The target is the hydrogenase 2 maturation protease from Desulfotomaculaceae. The site lies mostly on helices, where a hydrophobic patch of isoleucine, leucine, valine and methionine sits among acidic residues, lysines and a tyrosine.

Target sequence: MDQENSKKIFVIGVGNLLLGDEGIGIHLIQAMKKERLPRYVELVDGGTAGIDLLYWLEEADYAIIVDCVEAGAEPGAIFRVPGDELLIKSKGQLISLHDINLSEVLLLATKMNKLPPTIIFGIQPEAIGYQTELSPTLQNTLPRLMQLIKKEILKIFA

Starting design, a 73-residue minibinder: VELDEDVDYTARFIFYEDGEVIIEVRPEDSDDEGDAITVPLNDDSEEARSLMRQVRRLSGRIRFIFDRRRRRQ

Predicted structure:
Amino acid sequence: MDQENSKKIFVIGVGNLLLGDEGIGIHLIQAMKKERLPRYVELVDGGTAGIDLLYWLEEADYAIIVDCVEAGAEPGAIFRVPGDELLIKSKGQLISLHDINLSEVLLLATKMNKLPPTIIFGIQPEAIGYQTELSPTLQNTLPRLMQLIKKEILKIFA
Amino acid sequence: VELDEDVDYTARFIFYEDGEVIIEVRPEDSDDEGDAITVPLNDDSEEARSLMRQVRRLSGRIRFIFDRRRRRQ
């Protein structure tokens, strides 16, 4: 039975698995697939494809986006930013490190009236380079990040 | 307009400072500037919706560019 008015939470990891810590969003999704999650949660491996993010945002009632960001903080720092605040802060404070500028996709979604309530979790990298593993710092950050995202999910429907 | 599934395209989202957003879709191997499809996105027209559905269907074959511009003159 399809309930078109049922609420859906999309947890979307973006990044590049081939560039070390830039893959943190994808590693998060892979780790969360091993968890039991409510049926209204959809885990999305967003890769580096910016426009597909727009279509997931259009379908979602609430979006959680996980991305590697350069913020000048300590490696492994986790930032939680409302999606509408990212448009204000893109002026040199939080910068995506992959081919897609997240703020531009969010702006496009806003201009098309298709942006749901959105939270961004940004993680400060330690090492970007041609390798498939997270740095030890981000490997150690991953459990905490998962815990924060699960809490966010529960707040939405709790 | 219908995009050809056998053609590779570049899709450029152009953001102007006044808030206008335009999509330009162009065959990658075209030397002819007249081959581009240009559609405003702000008004949610049927032309814009149709093009965006096609772009979504073919997204694995499309190279995307996000371009911020100042209007000149």

The binder meets this patch with phenylalanines from its strands, while its first helix lies against target Tyr55 and Met112. All the complexes here are computer models, and every binding outcome is a prediction drawn from them, not a measurement. Mutations are always in the binder, and each mutant is made from the best design so far.

The first mutant has glutamate in place of Phe64 and leucine in place of Phe66. On the fourth strand, these rings rest against target Ile51 and against target Glu104 and Val105, respectively. Predicted binding is reduced, and the model cannot place the binder reliably. A carboxylate beside Ile51 is probably costly, though the smaller leucine may contribute.

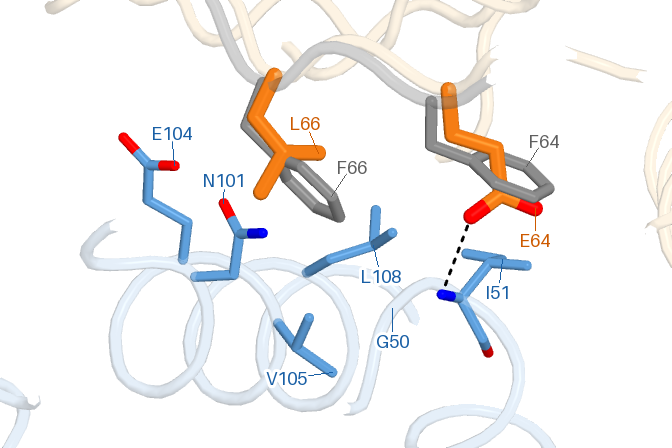
Glu64 and Leu66 near target Ile51, Glu104 and Val105, with old side chains gray, new ones orange and target residues blue. The close-ups each come from a single predicted structure, whose polar contacts are dashed; the discussion ignores those that don't recur across predictions.

Next come methionine in place of Phe13 and aspartate in place of Phe64. Both rings touch target Ile51, and Phe13, on the first strand, also reaches target Leu108. The pair is expected to hurt binding. No dependable arrangement emerges, plausibly because Ile51 loses two aromatic partners and gains a charged neighbor.

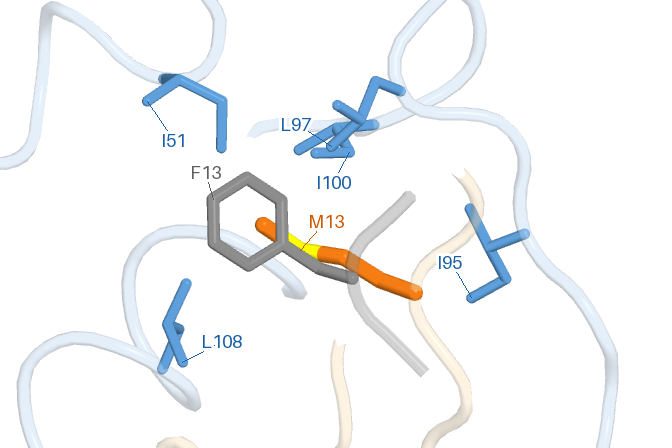
Methionine in place of Phe13, with target Ile51, Ile100 and Leu108.

Tyrosine in place of Phe13 adds just a hydroxyl to the ring that spans target Ile51 and Leu108. This reduces predicted binding and leaves the docking uncertain. The likely difficulty is burying a polar group between side chains that cannot hydrogen-bond to it.

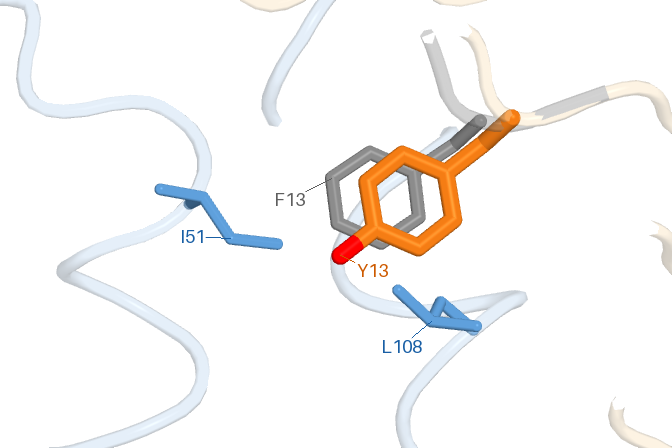
Tyrosine in place of Phe13, beside target Ile51 and Leu108.

Tyrosine in place of Ser59 changes a loop residue that only grazes target Asp52. Predicted binding is reduced. Without a trustworthy complex, the contacts offer no explanation, though the ring may be too bulky here.

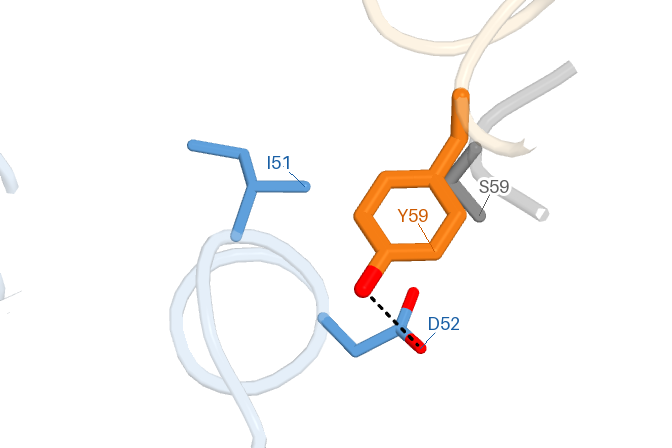
Tyrosine in place of Ser59, near target Ile51 and Asp52.

On the first strand, tyrosine in place of Phe13 is paired with isoleucine in place of Phe15. The original rings share target Leu108, with Phe13 also covering target Ile51 and Phe15 target Leu107. The mutations are expected to hurt, and the binder's position becomes unclear. Since Tyr13 is unfavorable alone, the isoleucine cannot be judged.

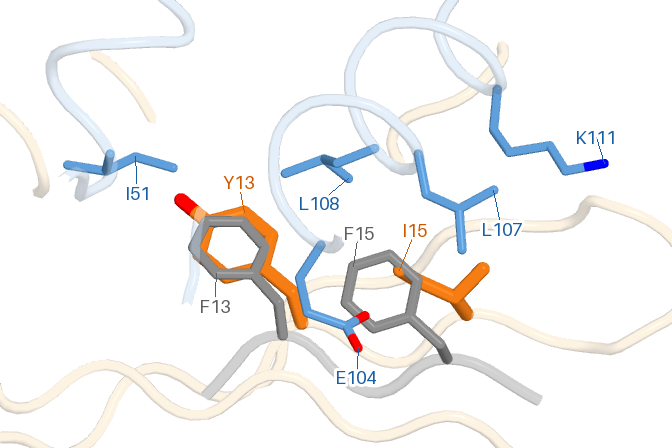
Binder Tyr13 and Ile15, with target Ile51, Leu107 and Leu108.

Another mutant carries leucine in place of Met52, a helix residue lying against target Met112, and phenylalanine in place of Ser59, which skims target Asp52. Predicted binding drops, with no convincing placement. Branched leucine may fit less well than flexible methionine, or position 59 may again disfavor a ring.

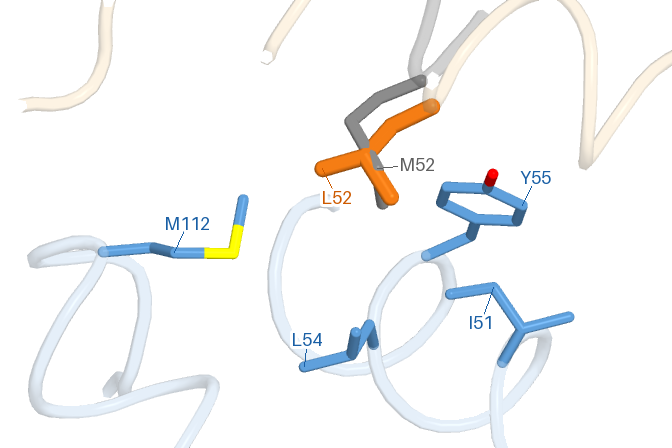
Leucine in place of Met52, near target Leu54, Tyr55 and Met112.

Tyrosine in place of Phe13, over target Ile51 and Leu108, now comes with serine in place of Val55, a helix residue in marginal contact with target Tyr55. The result is reduced predicted binding and a poorly defined complex. The tyrosine could account for this, so the serine's effect is unknown.

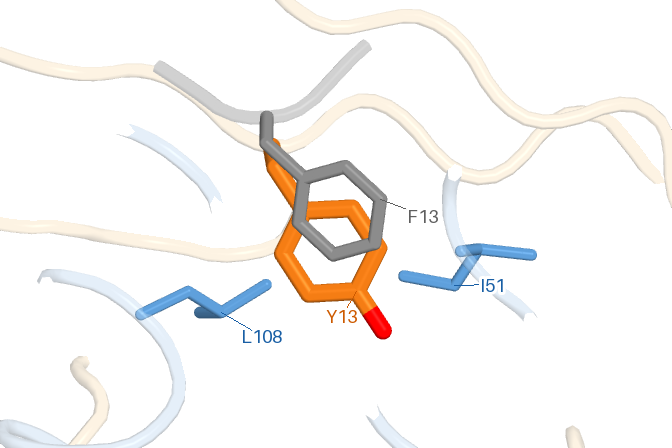
Binder Tyr13 alongside target Ile51 and Leu108.

Tryptophan in place of Phe13 enlarges the ring on target Ile51 and Leu108, while histidine in place of Arg68 changes a fourth-strand residue that forms a salt bridge with target Glu104. Together they are expected to hurt binding. The model finds no reliable fit; the indole may crowd the patch, and a short, mostly neutral histidine is unlikely to preserve the ion pair.

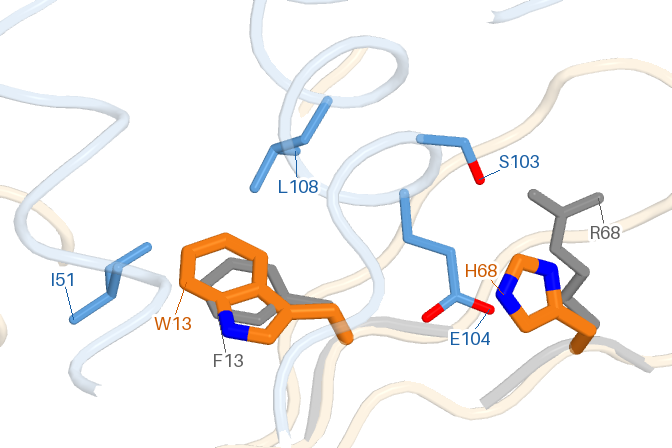
Binder Trp13 and His68, laid onto the earlier design's pose, with target Ile51, Glu104 and Leu108.

The next mutant has tyrosine in place of both Phe66, which touches target Glu104 and Val105, and Arg68, the salt-bridge partner of that glutamate. Predicted binding is improved, and both mutations are carried forward. Tyr66 lies against Glu104, no longer against Val105, and Tyr68 hydrogen-bonds to Glu104. Tyrosine seems to suit this polar edge, offering a ring for the glutamate's methylenes and a hydroxyl for its carboxylate, although neither mutation can be credited separately.

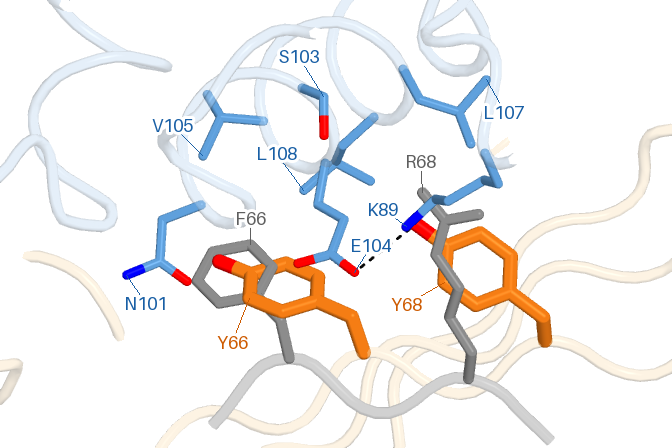
Binder Tyr66 and Tyr68, with target Asn101, Glu104, Val105 and Leu107.

Isoleucine then goes in place of both Val21 and Met52. In the best design so far, Val21 on the second strand contacts target Lys111, and the backbone of Met52 hydrogen-bonds to target Tyr55. Predicted binding is greatly reduced, and the docking is no longer dependable. Extra bulk at 21 or a β-branched residue in the helix could disturb the fit.

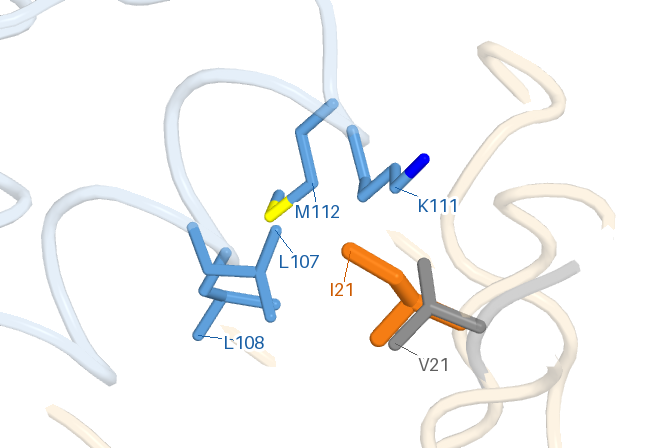
Isoleucine in place of Val21, overlaid on the earlier design's pose, with target Leu108, Lys111 and Met112.

Tyrosine in place of Met52, whose backbone bonds to target Tyr55, is combined with histidine in place of Tyr66, which leans on target Glu104. This is expected to hurt badly. No clear complex forms in the model, perhaps because the helix cannot accommodate a ring there, or because histidine covers the glutamate less well.

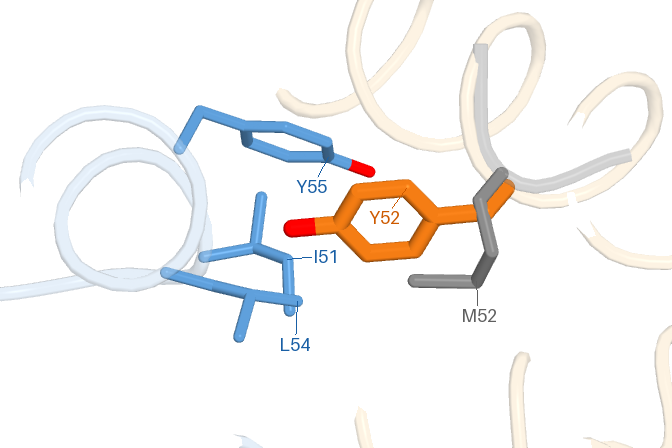
Tyrosine in place of Met52, set on the earlier design's pose, near target Ile51, Leu54 and Tyr55.

Arginine in place of Ser59 lengthens a loop side chain that now just brushes target Ile51. Predicted binding is reduced. Yet Arg59 makes a salt bridge with target Asp52, binder Met52 gains contact with target Met112, and the backbone of binder Arg56 bonds to target Tyr55. These apparently favorable contacts do not explain the loss.

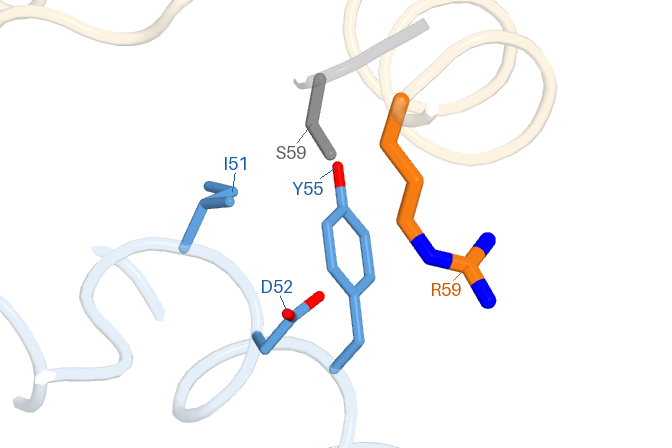
Arginine in place of Ser59, with target Ile51, Asp52 and Tyr55.

Arginine in place of Ala48 alters a helix position with no consistent target contact. Predicted binding is greatly improved, and the mutation is kept. Arg48 lies along target Met112 and hydrogen-bonds to its backbone. The long side chain probably extends the interface by supplying both nonpolar surface and a donor for the carbonyl, evidently outweighing any repulsion from nearby target Lys114.

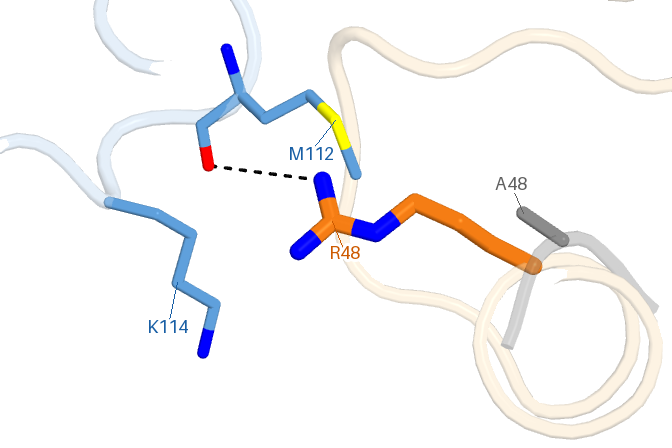
Arginine in place of Ala48, beside target Met112 and Lys114.

Leucine in place of Phe64 exchanges the ring on target Ile51 for an aliphatic side chain. The mutation is expected to hurt severely. Leu64 still touches Ile51, and binder Arg56 even gains a salt bridge with target Asp52. Hydrophobicity alone therefore seems insufficient at 64, where the size or flat face of phenylalanine probably matters.

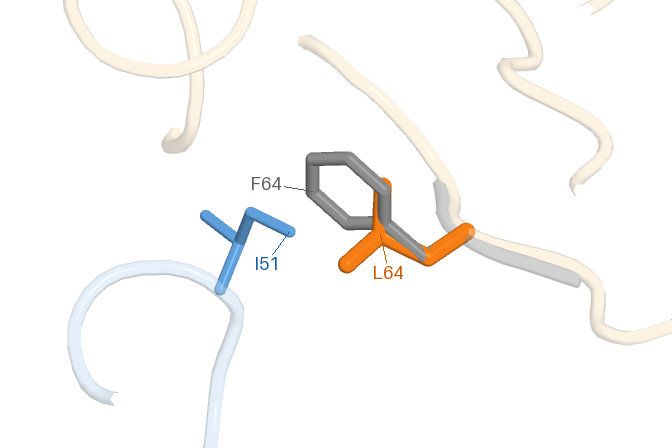
Leucine in place of Phe64, against target Ile51.

Histidine in place of Tyr66 and arginine in place of Tyr68 change two rings that both now rest on target Glu104. Predicted binding falls sharply, with no secure placement. Although arginine paired with this glutamate in the starting design, charge apparently cannot make up for losing both tyrosines.

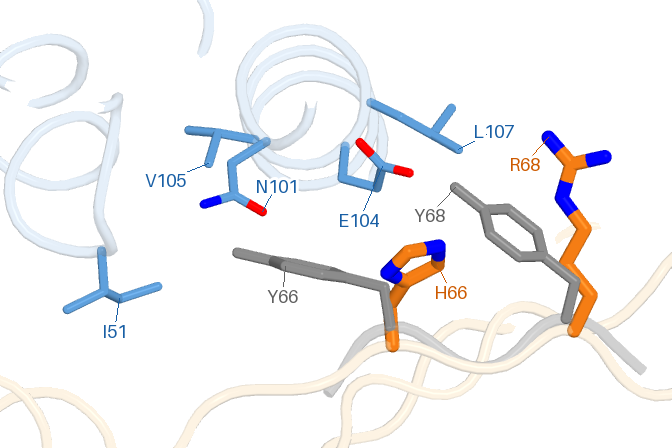
Binder His66 and Arg68, superimposed on the earlier design's pose, near target Glu104, Val105 and Leu107.

Tyrosine in place of Phe13, the partner of target Ile51 and Leu108, is next joined by aspartate in place of Tyr68, a partner of target Glu104. Predicted binding is much reduced and the arrangement is unresolved. Repulsion between aspartate and glutamate may add to the penalty already seen for Tyr13.

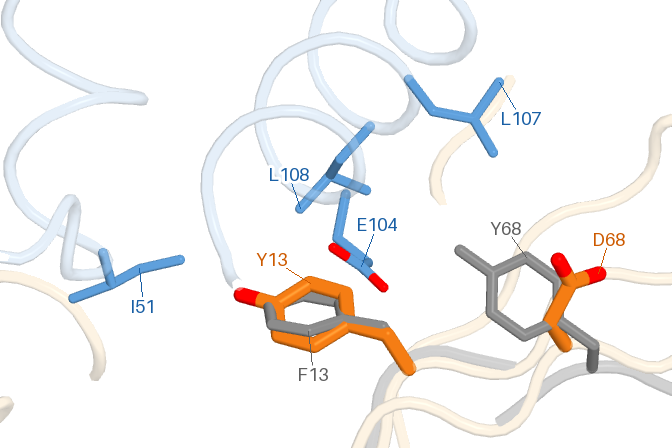
Binder Tyr13 and Asp68, laid onto the earlier design's pose, with target Ile51, Glu104 and Leu108.

Arginine goes in place of both Asn42, a loop residue at the fringe of target Lys111, and Tyr66, which sits on target Glu104. A large reduction in binding is predicted, without a reliable complex. Arg42 may be repelled by the lysine, and Arg66 may lack the shape the ring supplied, despite its complementary charge.

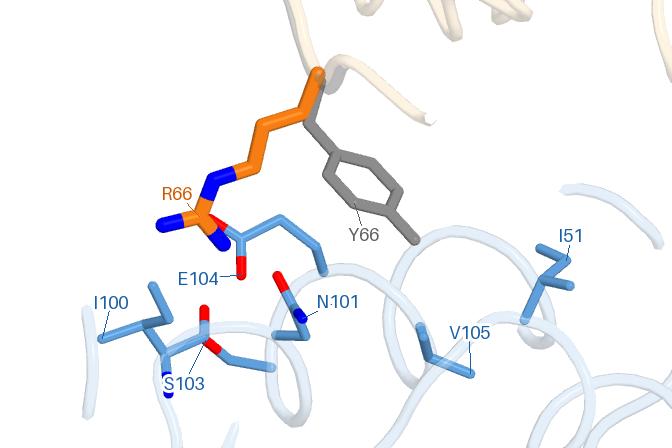
Arginine in place of Tyr66, overlaid on the earlier design's pose, near target Asn101, Glu104 and Val105.

Isoleucine in place of Leu51, a binder helix residue with no lasting target contact, comes with arginine in place of Ser59, which lightly touches target Ile51 and Asp52. The pair is expected to help, and both are retained. Arg59 lies against those two target residues and forms a salt bridge with Asp52, while the new isoleucine still makes no steady contact. Because Arg59 alone was unfavorable earlier, context seems to matter: the isoleucine, or the Arg48 acquired since, may change how the helix and loop sit.

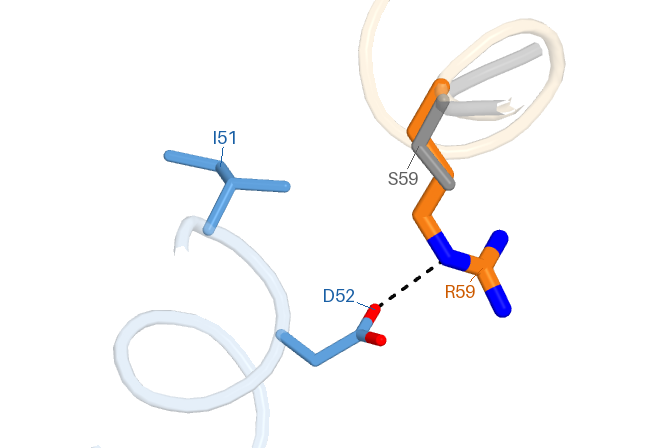
Arginine in place of Ser59, alongside target Ile51 and Asp52.

Lysine in place of Arg48 is paired with glycine in place of Tyr66. The arginine touches target Met112 and bonds to its backbone, and the tyrosine covers target Glu104. Predicted binding is greatly reduced, and the binder shifts. Lys48 keeps the Met112 contact without the hydrogen bond, while the Gly66 backbone bonds to target His98. Binder Phe13 and Phe15 pick up target Ile100 and Glu104, respectively, and binder Arg56 pairs with target Glu58, but binder Met52 loses its bond to target Tyr55. The new contacts presumably cannot replace those lost, and either mutation could be responsible.

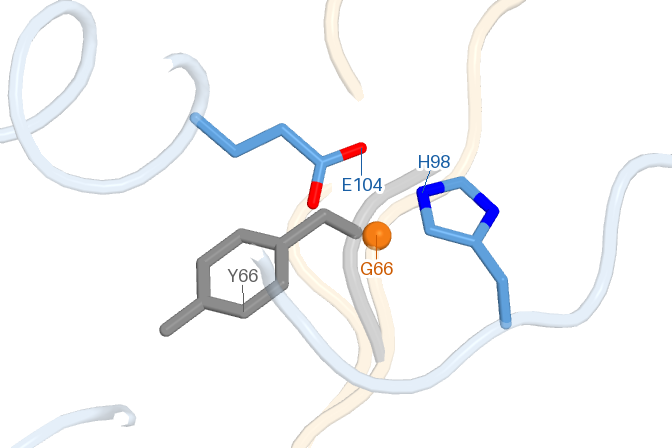
Glycine in place of Tyr66, with the old binder laid onto the new pose, near target His98 and Glu104.

The best design overall carries Arg48, Ile51, Arg59, Tyr66 and Tyr68. Its predicted binding is greatly improved over the start, and its interface is modeled with confidence.

Final sequence: VELDEDVDYTARFIFYEDGEVIIEVRPEDSDDEGDAITVPLNDDSEERRSIMRQVRRLRGRIRFIYDYRRRRQ

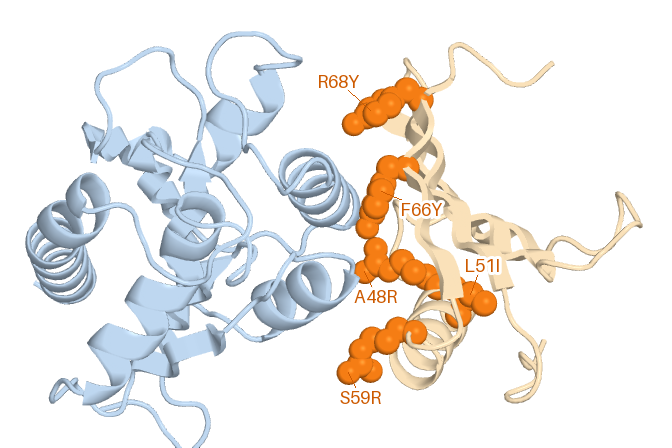
The whole final complex, with the target pale blue, the binder pale orange and side chains that differ from the start as orange spheres.

For this target, the predictions favor a nonpolar, aromatic center, with binder Phe13, Phe15 and Phe64 covering target Ile51, Leu107 and Leu108. The evidence is clearest at 13 and 64, where even tyrosine and leucine, respectively, reduce predicted binding. Around this center, binder Val21 meets target Lys111, binder Leu41 and Met52 meet target Met112, and binder Met52 and Arg56 engage target Tyr55. Every mutant that replaces Val21 or Met52 fares worse, though always with a second mutation present.

At the edges, the predictions favor side chains that combine packing with polar chemistry: tyrosines at 66 and 68 against target Glu104, and arginine at 48 reaching target Met112 and its backbone, the one gain traced to a single mutation. Arginine at 59, opposite target Asp52, is favored only in the design that also has isoleucine at 51 and arginine at 48. The models argue against an aromatic ring at 59 and, on the weaker evidence of paired mutations, against acidic residues at 64 or 68 and against leucine, histidine, arginine or glycine at 66. An extra salt bridge does not by itself promise better predicted binding, especially when a well-fitted ring is lost.